Engineer: A lysine on a strand of carbonic anhydrase sits among aromatic, aliphatic and acidic side chains of our starting nanobody.

The target sequence is: MAEGKFATSVTCMDGRIQLPLAKWIKENYSVDYVDAITEPGVDKKVADNSDLESIKTKVGISINAHKSELIVVSGHYDCAGNPVSDEEHKSQIKKGVEVISSWNTGAKVIGVWVDDTWNVNVL

The starting binder is: EVQLVESGGGLVQPGGSLTLSCAASGFTFSDYAMAWYRQAPGKKRELVAYIGSKGSTLYMKSVKGRFTISRDNAKNSVYLQMNSLRAEDTAVYYCAADDPDSNTEYWGQGTLVTVSS

Computed backbone of the complex, before any changes:
């Protein structure tokens, strides 16, 4: 079994946000590692609540095998996989938090927006 | 009517301790995750500590080892023991309750903690 405390990140695969987001999670919460679960434009995909079996399985592994107590759902500025306005992204992230919370994992679910300076903003 | 009523805030010197309490009513307390948030002047509200309905806990890195969240389902109450307080802990602290199927559903009115010499 992996040692240390884990968080779960449900995030776009965009390489520009991977380090800023993981660093922010570690700097703000008492976790040692961040499991990364990626899909292009994941905020739209989770908000649409369709075709989520792969994501849900990976979240389940993070929760059950790594004992993650935090799930961070994110969207980001200039997302090729979801080319909508910043405000539409934020709405989708909030909806995604509701969808993932409905899975009853026992972990806290939060939504974050990664802005045009790659700063992480809690929604 | 749902109520979350915080108490225990006040003025304390750096290095001191406070215990915050939150008394809940109007919902099935044992089914809800509970949390403490804080908001300092000019800052966004931030999660400080979280306790799941089954007792799992999560802390901000800056408070881990200094703060302890606990719950007493028989008293419908959640607590935040704050030790080794620092000036940056100054904020209004809010009790919150998470619906199992959604985001934070209920909020208290807040209690002010001031850490100053």
């Amino acid at each position: 079994m992996a040692e240390g405390k884990f968080a779960t990140s449900v995030t776009c695969m965009d390489g520009r946000i991977q380090l800023p987001l993981a660093k922010w999670i570690k700097e703000n919460y008492s976790v040692d590692y961040v499991d990364a679960i990626t899909e292009p434009g994941v905020d739209k995909k989770v908000a649409d609540n369709s075709d989520l079996e792969s994501i849900k399985t990976k979240v389940g592994i993070s929760i059950n095998a790594h004992k993650s107590e935090l799930i961070v759902v994110s969207g980001h500025y200039d997302c090729a996989g979801n080319p909508v306005s910043d405000e539409e992204h934020k709405s989708q992230i909030k909806k995604g938090v509701e969808v993932i919370s409905s899975w009853n994992t026992g972990a806290k679910v939060i939504g974050v927006w990664v802005d045009d300076t790659w700063n992480v903003n809690v929604l | 009517e749902v109520q979350l009523v915080e108490s225990g805030g006040g003025l304390v010197q750096p290095g001191g301790s406070l215990t915050l309490s939150c008394a809940a009513s109007g919902f099935t307390f044992s089914d809800y995750a509970m949390a403490w948030y804080r908001q300092a002047p000019g800052k966004k509200r931030e999660l400080v500590a979280y306790i799941g309905s089954k007792g799992s806990t999560l802390y901000m890195k800056s408070v881990k080892g200094r703060f302890t969240i606990s719950r007493d389902n028989a008293k419908n109450s959640v607590y935040l023991q704050m030790n080794s307080l620092r000036a940056e802990d100054t904020a209004v602290y809010y009790c919150a309750a998470d619906d199992p199927d959604s985001n934070t559903e209920y909020w208290g009115q807040g209690t002010l903690v001031t850490v100053s010499s």

How do they meet?

Analyst: That lysine is target Lys108, touched by binder Tyr37, Tyr50, Leu58 and Asp98. Binder Tyr59 and Lys61 pair backbones with target Ser30 and Asn28, respectively. Numbering is sequential along each chain, without an antibody scheme. All structures and binding effects here are computed, not measured.

Engineer: What does Tyr50Gln/Thr57His/Tyr59Ser do in CDR2?

Analyst: In the template, meaning the best design so far, Tyr50 rests against target Lys108, Thr57 grazes target Lys5 and Glu69, and Tyr59's backbone bonds to target Ser30. The variant is predicted to be damaging. It has no reliable pose, leaving the cause unclear.

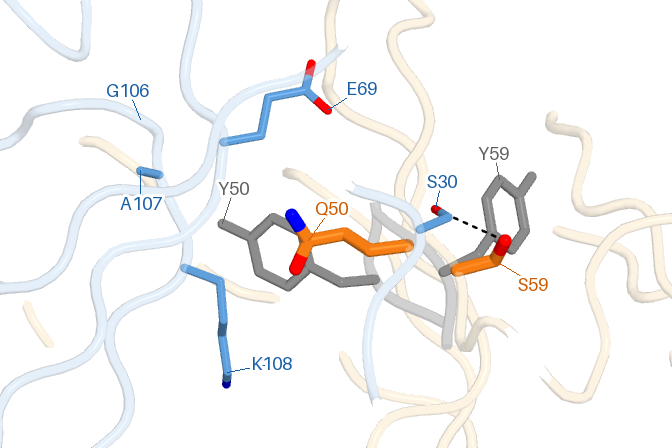
Tyr59Ser and Tyr50Gln, with old side chains gray and new ones orange, near target Ser30, Glu69 and Lys108 in blue. In every panel, a dashed line is a polar contact in that particular model; a bond that most other predictions lack is treated as absent in the text.

Engineer: And Tyr50Gln alone, replacing the ring against target Lys108?

Analyst: Predicted binding is reduced, and placement is uncertain. Glutamine probably supports the lysine's hydrocarbon stem less well than a broad aromatic face does.

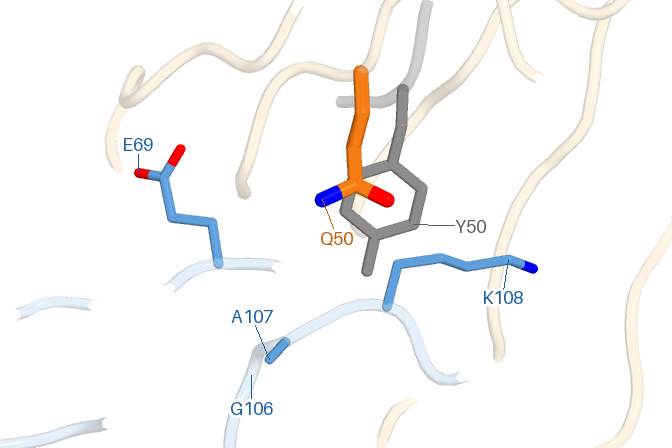
Tyr50Gln near target Gly106, Ala107 and Lys108.

Engineer: What about Asp98Tyr/Pro100Asn in CDR3?

Analyst: Asp98 forms a salt bridge with target Lys108, while Pro100 brushes target Ser101 and Asn104. This is a predicted loss, without a dependable pose. Removing the acid may matter, but neither mutation is isolated.

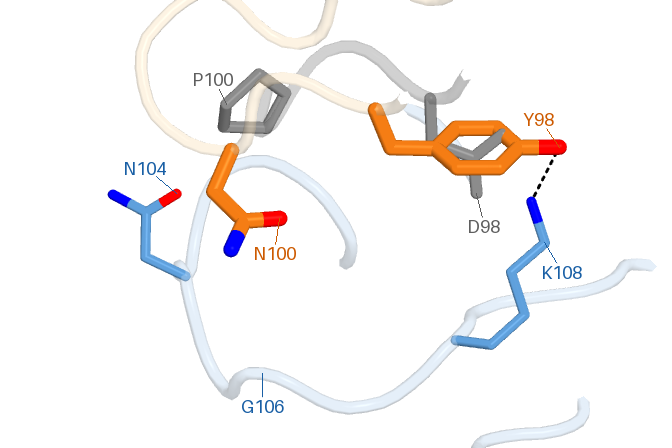
Pro100Asn and Asp98Tyr near target Asn104, Gly106 and Lys108.

Engineer: How does Asp98Leu/Asp101Glu/Asn103Tyr fare?

Analyst: Asp98 pairs with target Lys108, Asp101 skims target Glu98, Ser101 and Ser102, and Asn103 has no steady partner. The combination is computed to be unfavorable. No clear pose emerges, although leucine cannot supply the charge pair.

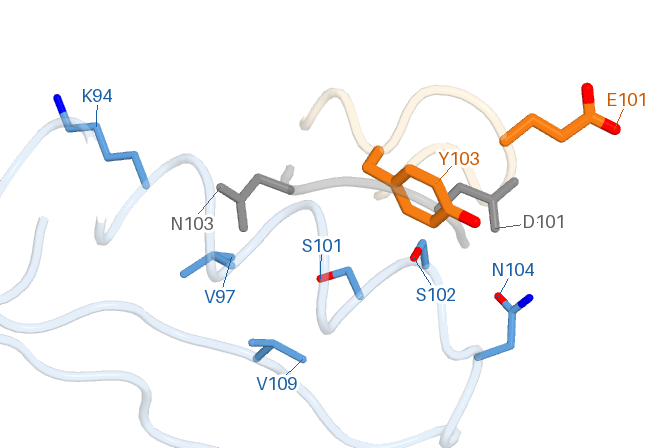
Asn103Tyr and Asp101Glu, overlaid on the template's pose, near target Lys94, Ser101 and Asn104.

Engineer: And Leu58Tyr/Asp98Trp/Pro100Leu?

Analyst: CDR2's Leu58 nestles among target Tyr29, Leu70 and Lys108. Asp98 holds the salt bridge, and Pro100 lightly meets target Ser101 and Asn104. The predicted loss is large. With the pose unresolved, crowding and lost charge around the lysine are only possibilities.

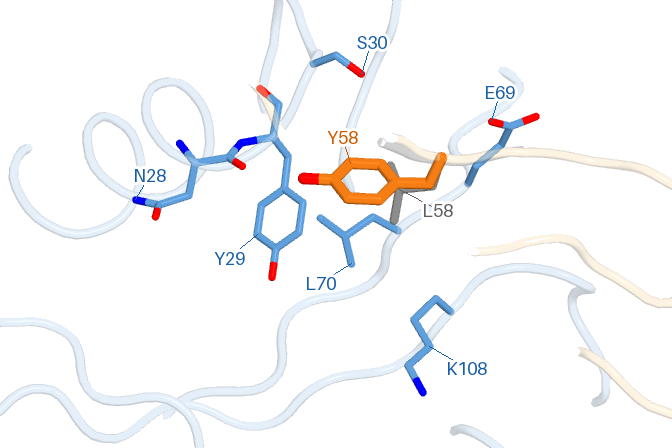
Leu58Tyr, overlaid on the template's pose, near target Tyr29, Leu70 and Lys108.

Engineer: What happens with Tyr50Glu/Asp98Gln/Asp101Asn?

Analyst: Tyr50 and Asp98 both engage target Lys108, and Asp101 skims the helix around target Ser101. Predicted binding is greatly reduced, with no trustworthy placement. An acid at 50 apparently cannot make up for the ring and charges removed.

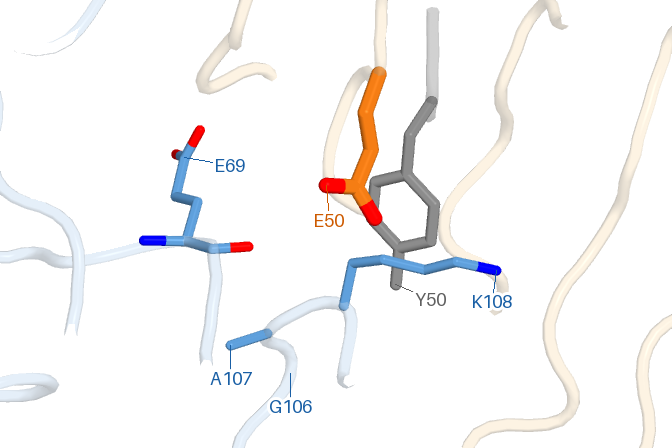
Tyr50Glu near target Glu69 and Lys108.

Engineer: And Leu58Tyr/Tyr59Arg/Ser102Tyr?

Analyst: Leu58 contacts target Tyr29, Leu70 and Lys108, Tyr59 pairs with target Ser30, and binder Ser102 grazes target Ser101. This is predicted to be severely damaging, and the pose is uncertain. Both Leu58Tyr variants fare very poorly, suggesting limited room there, though neither isolates it.

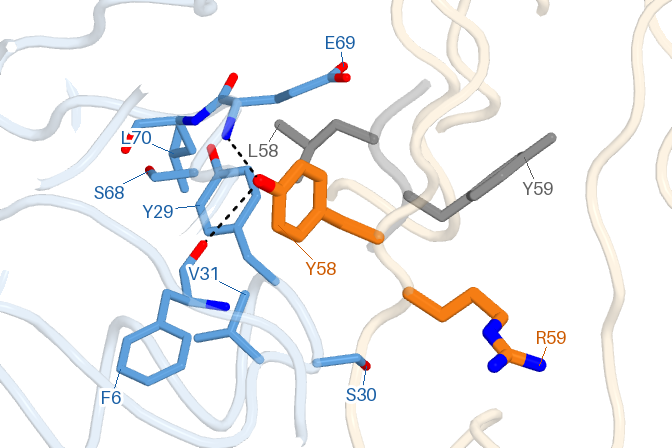
Leu58Tyr and Tyr59Arg near target Tyr29, Ser30 and Leu70.

Engineer: What about Ser56Arg/Asp101Pro?

Analyst: CDR2's Ser56 lies against target Glu69, and Asp101 skims target Glu98, Ser101 and Ser102. The pair is predicted to be advantageous and becomes the template. Arg56 reaches target Lys67, Glu69 and Ala107 and bonds to the backbone of target Ser68. Pro101 meets target Asn104, and Pro100 settles against target Ser101. Binder Lys61 gains a bond to target Lys26's backbone, while Tyr59 loses a bond to target Ser30 but keeps its backbone pairing. Longer reach and a stiffer CDR3 could both contribute.

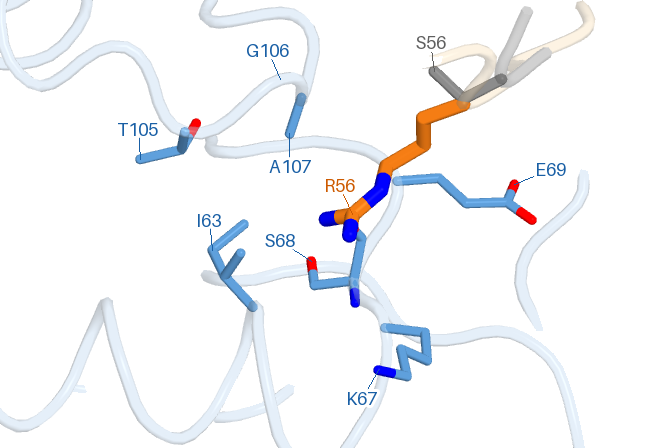
Ser56Arg near target Lys67, Ser68, Glu69 and Ala107.

Engineer: With Pro100 against target Ser101, what does Pro100Trp do?

Analyst: It is predicted to impair binding. There is no reliable pose, but the indole may be too bulky beside the helix.

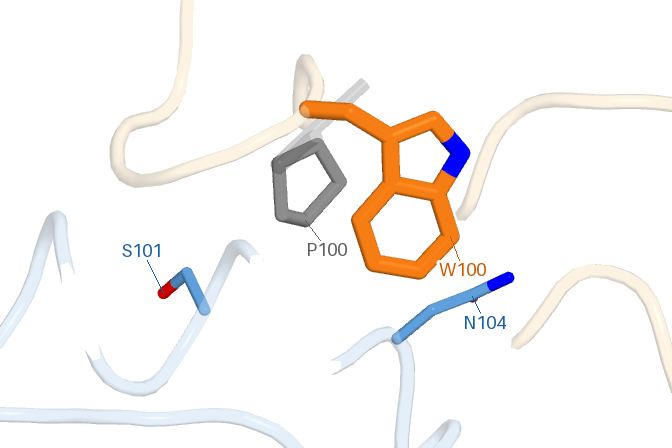
Pro100Trp near target Ser101 and Asn104.

Engineer: And Pro100Gln, at that same contact?

Analyst: That is a predicted gain, and it is carried forward. Gln100 keeps touching target Ser101 and hydrogen-bonds to target Ala107's backbone. Binder Asn103 also bonds to target Glu98's backbone, and Arg56 contacts target Ile63. A slender amide probably suits this exposed backbone, offering a donor that proline lacks.

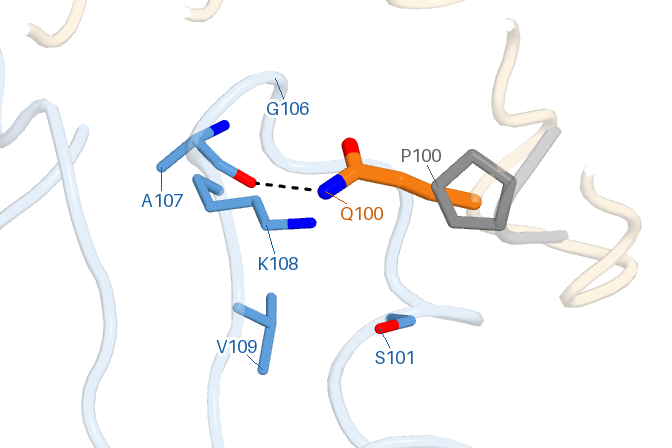
Pro100Gln near target Ser101 and Ala107.

Engineer: How about Arg56Asn?

Analyst: Arg56 now bonds to the backbones of target Ile63 and Ser68 and leans on target Ile63 and Lys67. The mutation is predicted to be tolerated, with binding about unchanged, so the template keeps arginine. Asn56 contacts target Glu69, while Tyr50 loses target Ala107 and binder Lys54 loses its bond to target Asn104. A long cation at 56 seems dispensable.

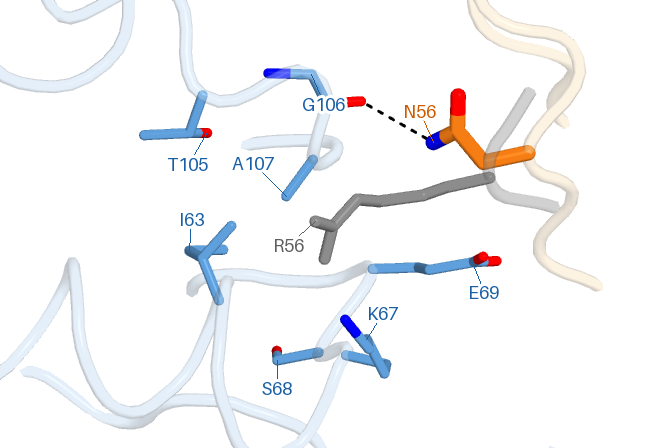
Arg56Asn near target Ile63, Lys67, Ser68 and Glu69.

Engineer: What does Tyr50Phe do?

Analyst: Tyr50 currently bonds to target Gly106's backbone and covers target Ala107 and Lys108. Removing its hydroxyl is computed to be favorable, and Phe50 joins the template. The ring keeps its packing without the bond, while Arg56 shifts from packing against target Ile63 to target Glu69 and Ala107. The nonpolar face appears to be what matters.

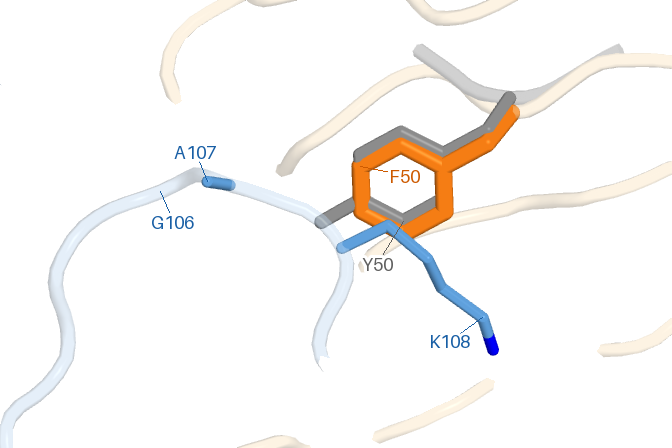
Tyr50Phe near target Gly106, Ala107 and Lys108.

Engineer: And Ala33Leu, at a CDR1 position with no steady target contact?

Analyst: Predicted binding is sharply reduced. Leu33 only grazes target Gly106, Ala107 and Lys108. Although Asp98 regains its salt bridge, framework Leu47 loses target Lys108, and Arg56 loses target Ser68 and Ala107. The added bulk may displace its neighbors.

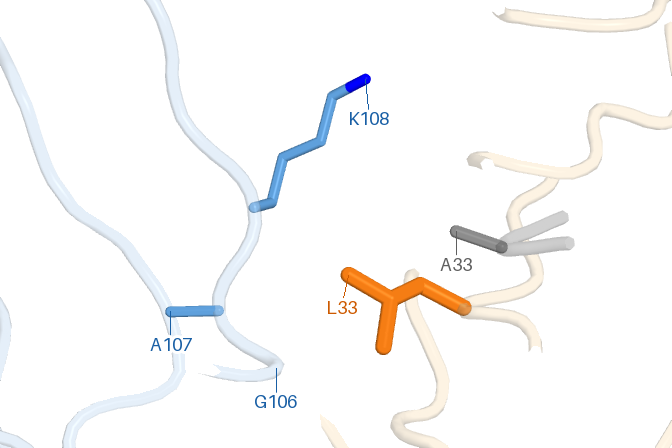
Ala33Leu near target Gly106, Ala107 and Lys108.

Engineer: What about Thr57Ala/Tyr59Gly/Asn103Asp?

Analyst: Thr57 brushes target Glu69, Tyr59 pairs with target Ser30, and Asn103 touches target Glu98 and bonds to its backbone. The result is a large predicted loss. Gly59 retains the pairing and binder Met60 gains contacts, but Asp103 disengages, and Tyr37 and Leu47 lose target Lys108. Glycine may loosen the strand, and target Glu98 may repel aspartate.

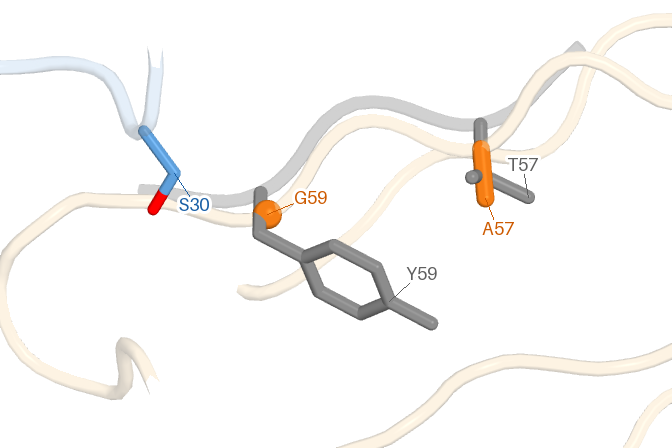
Tyr59Gly and Thr57Ala near target Ser30.

Engineer: And Thr57Val/Tyr59Val/Asn103Leu, starting from those same contacts?

Analyst: This is computed to be unfavorable. Val57 and Val59 preserve the old contacts, and Asp98 regains its bridge, but Leu103 touches target Glu98 without a hydrogen bond. Gln100's bond to target Ala107 and Pro101's contact with target Asn104 also disappear, so a less well seated CDR3 may be responsible.

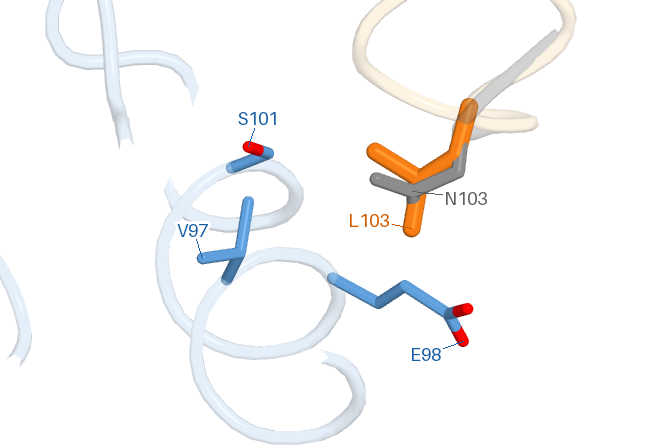
Asn103Leu near target Val97, Glu98 and Ser101.

Engineer: How does Gly52Asn/Asp98Glu/Thr104Asp fare?

Analyst: CDR2's Gly52 hardly reaches target Gly106, Asp98 now only grazes target Lys108, and CDR3's Thr104 has no steady partner. Predicted binding is improved, and all three enter the template. Asn52 and Gln100 bond to target Gly106's backbone, binder Glu98 forms a salt bridge with target Lys108, and Asp104 stays unengaged. Arg56 trades target Lys67 and Ser68 for a salt bridge with target Glu69. Extra reach at 52 and 98 plausibly helps, though the credit cannot be divided.

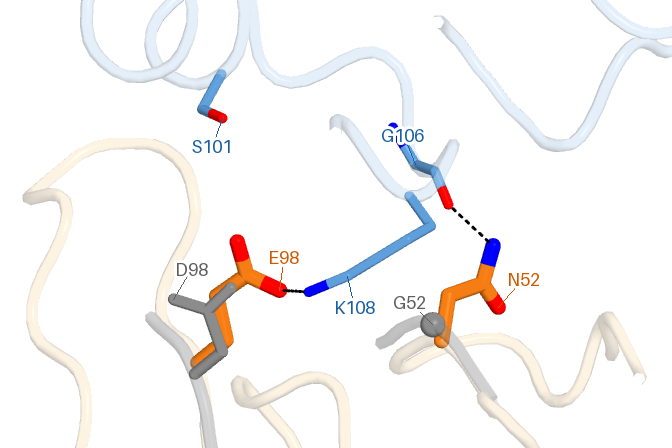
Gly52Asn and Asp98Glu near target Ser101, Gly106 and Lys108.

Engineer: What about Tyr59Val/Glu98Asp, changing the partners of target Ser30 and Lys108?

Analyst: It is predicted to impair binding. Val59 keeps the backbone pairing, but Asp98 loses the bridge and Gln100 loses its bond to target Gly106. The shorter acid probably reaches less reliably, although valine may also carry a cost.

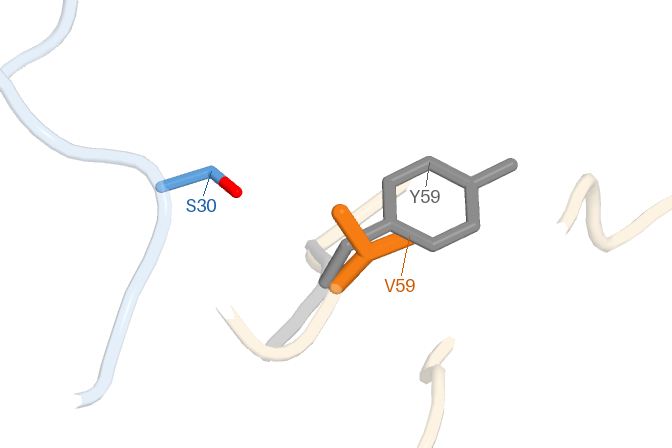
Tyr59Val near target Ser30.

Engineer: And Phe50His/Asn103Arg?

Analyst: Phe50 covers target Ala107 and Lys108, and Asn103 bonds to target Glu98's backbone. The variant is predicted to be damaging. His50 keeps only the lysine, and Arg103 lies along target Glu98 and Ser101 without that bond. These losses may outweigh a new bond from Thr57's backbone to target Lys5.

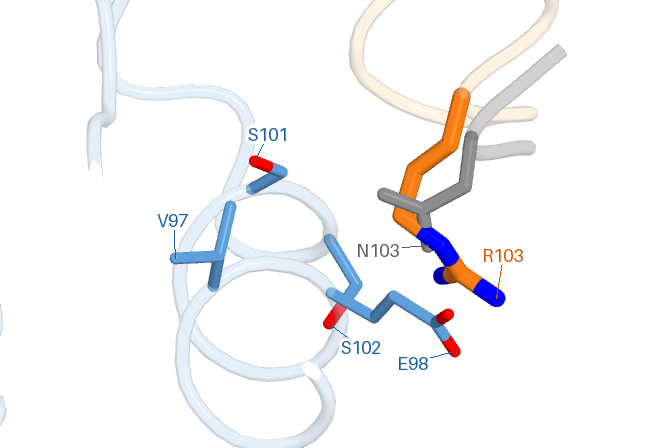
Asn103Arg near target Glu98 and Ser101.

Engineer: What does Gln100His do?

Analyst: Gln100 touches target Ser101 and Gly106 and bonds to the backbones of target Gly106 and Ala107. The swap is a predicted loss. His100 retains the serine and alanine but misses the glycine, suggesting that a rigid ring follows this loop less well than a flexible amide.

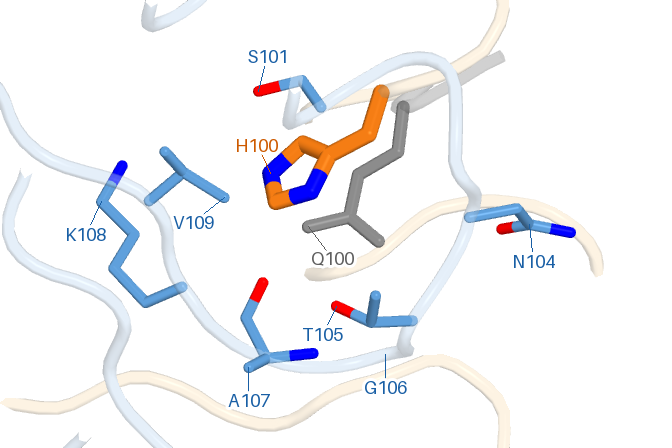
Gln100His near target Ser101, Gly106 and Ala107.

Engineer: Which design is best overall?

Analyst: The template carrying Tyr50Phe/Gly52Asn/Ser56Arg/Asp98Glu/Pro100Gln/Asp101Pro/Thr104Asp. Its predicted binding is greatly improved over the start, and its interface is modelled with confidence.

Its sequence is: EVQLVESGGGLVQPGGSLTLSCAASGFTFSDYAMAWYRQAPGKKRELVAFINSKGRTLYMKSVKGRFTISRDNAKNSVYLQMNSLRAEDTAVYYCAAEDQPSNDEYWGQGTLVTVSS

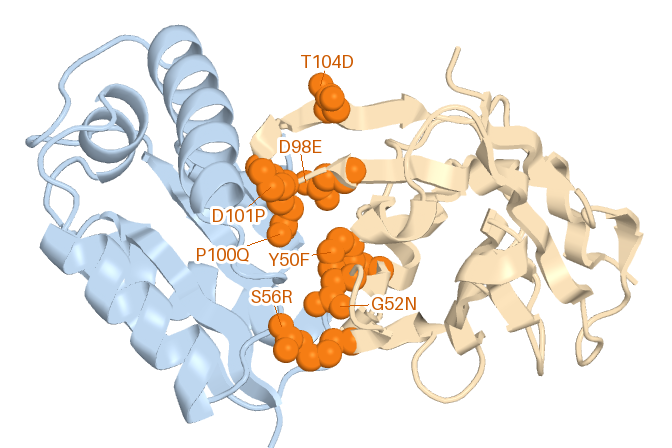
The final complex, with the target pale blue, the binder pale orange and side chains that differ from the start as orange spheres.

Engineer: So what does this target want from a binder?

Analyst: The predictions favor surrounding target Lys108 with nonpolar surfaces from binder Leu47, Phe50 and Leu58, a hydrogen bond from Tyr37, and a long acid at 98. They favor amides at binder 52, 100 and 103, bonding to the target's backbone at Gly106, Ala107 and Glu98. Binder 59 and 61 pair with the backbone of target Ser30 and Asn28, and Pro101 rests on target Asn104. Binder 56, beside target Glu69, accepts arginine or asparagine.

Single mutations argue against leucine at binder 33, glutamine at 50, and tryptophan or histidine at 100. Less directly, the combined variants argue against tyrosine at 58, removing the acid at 98, and replacing Tyr59 or Asn103.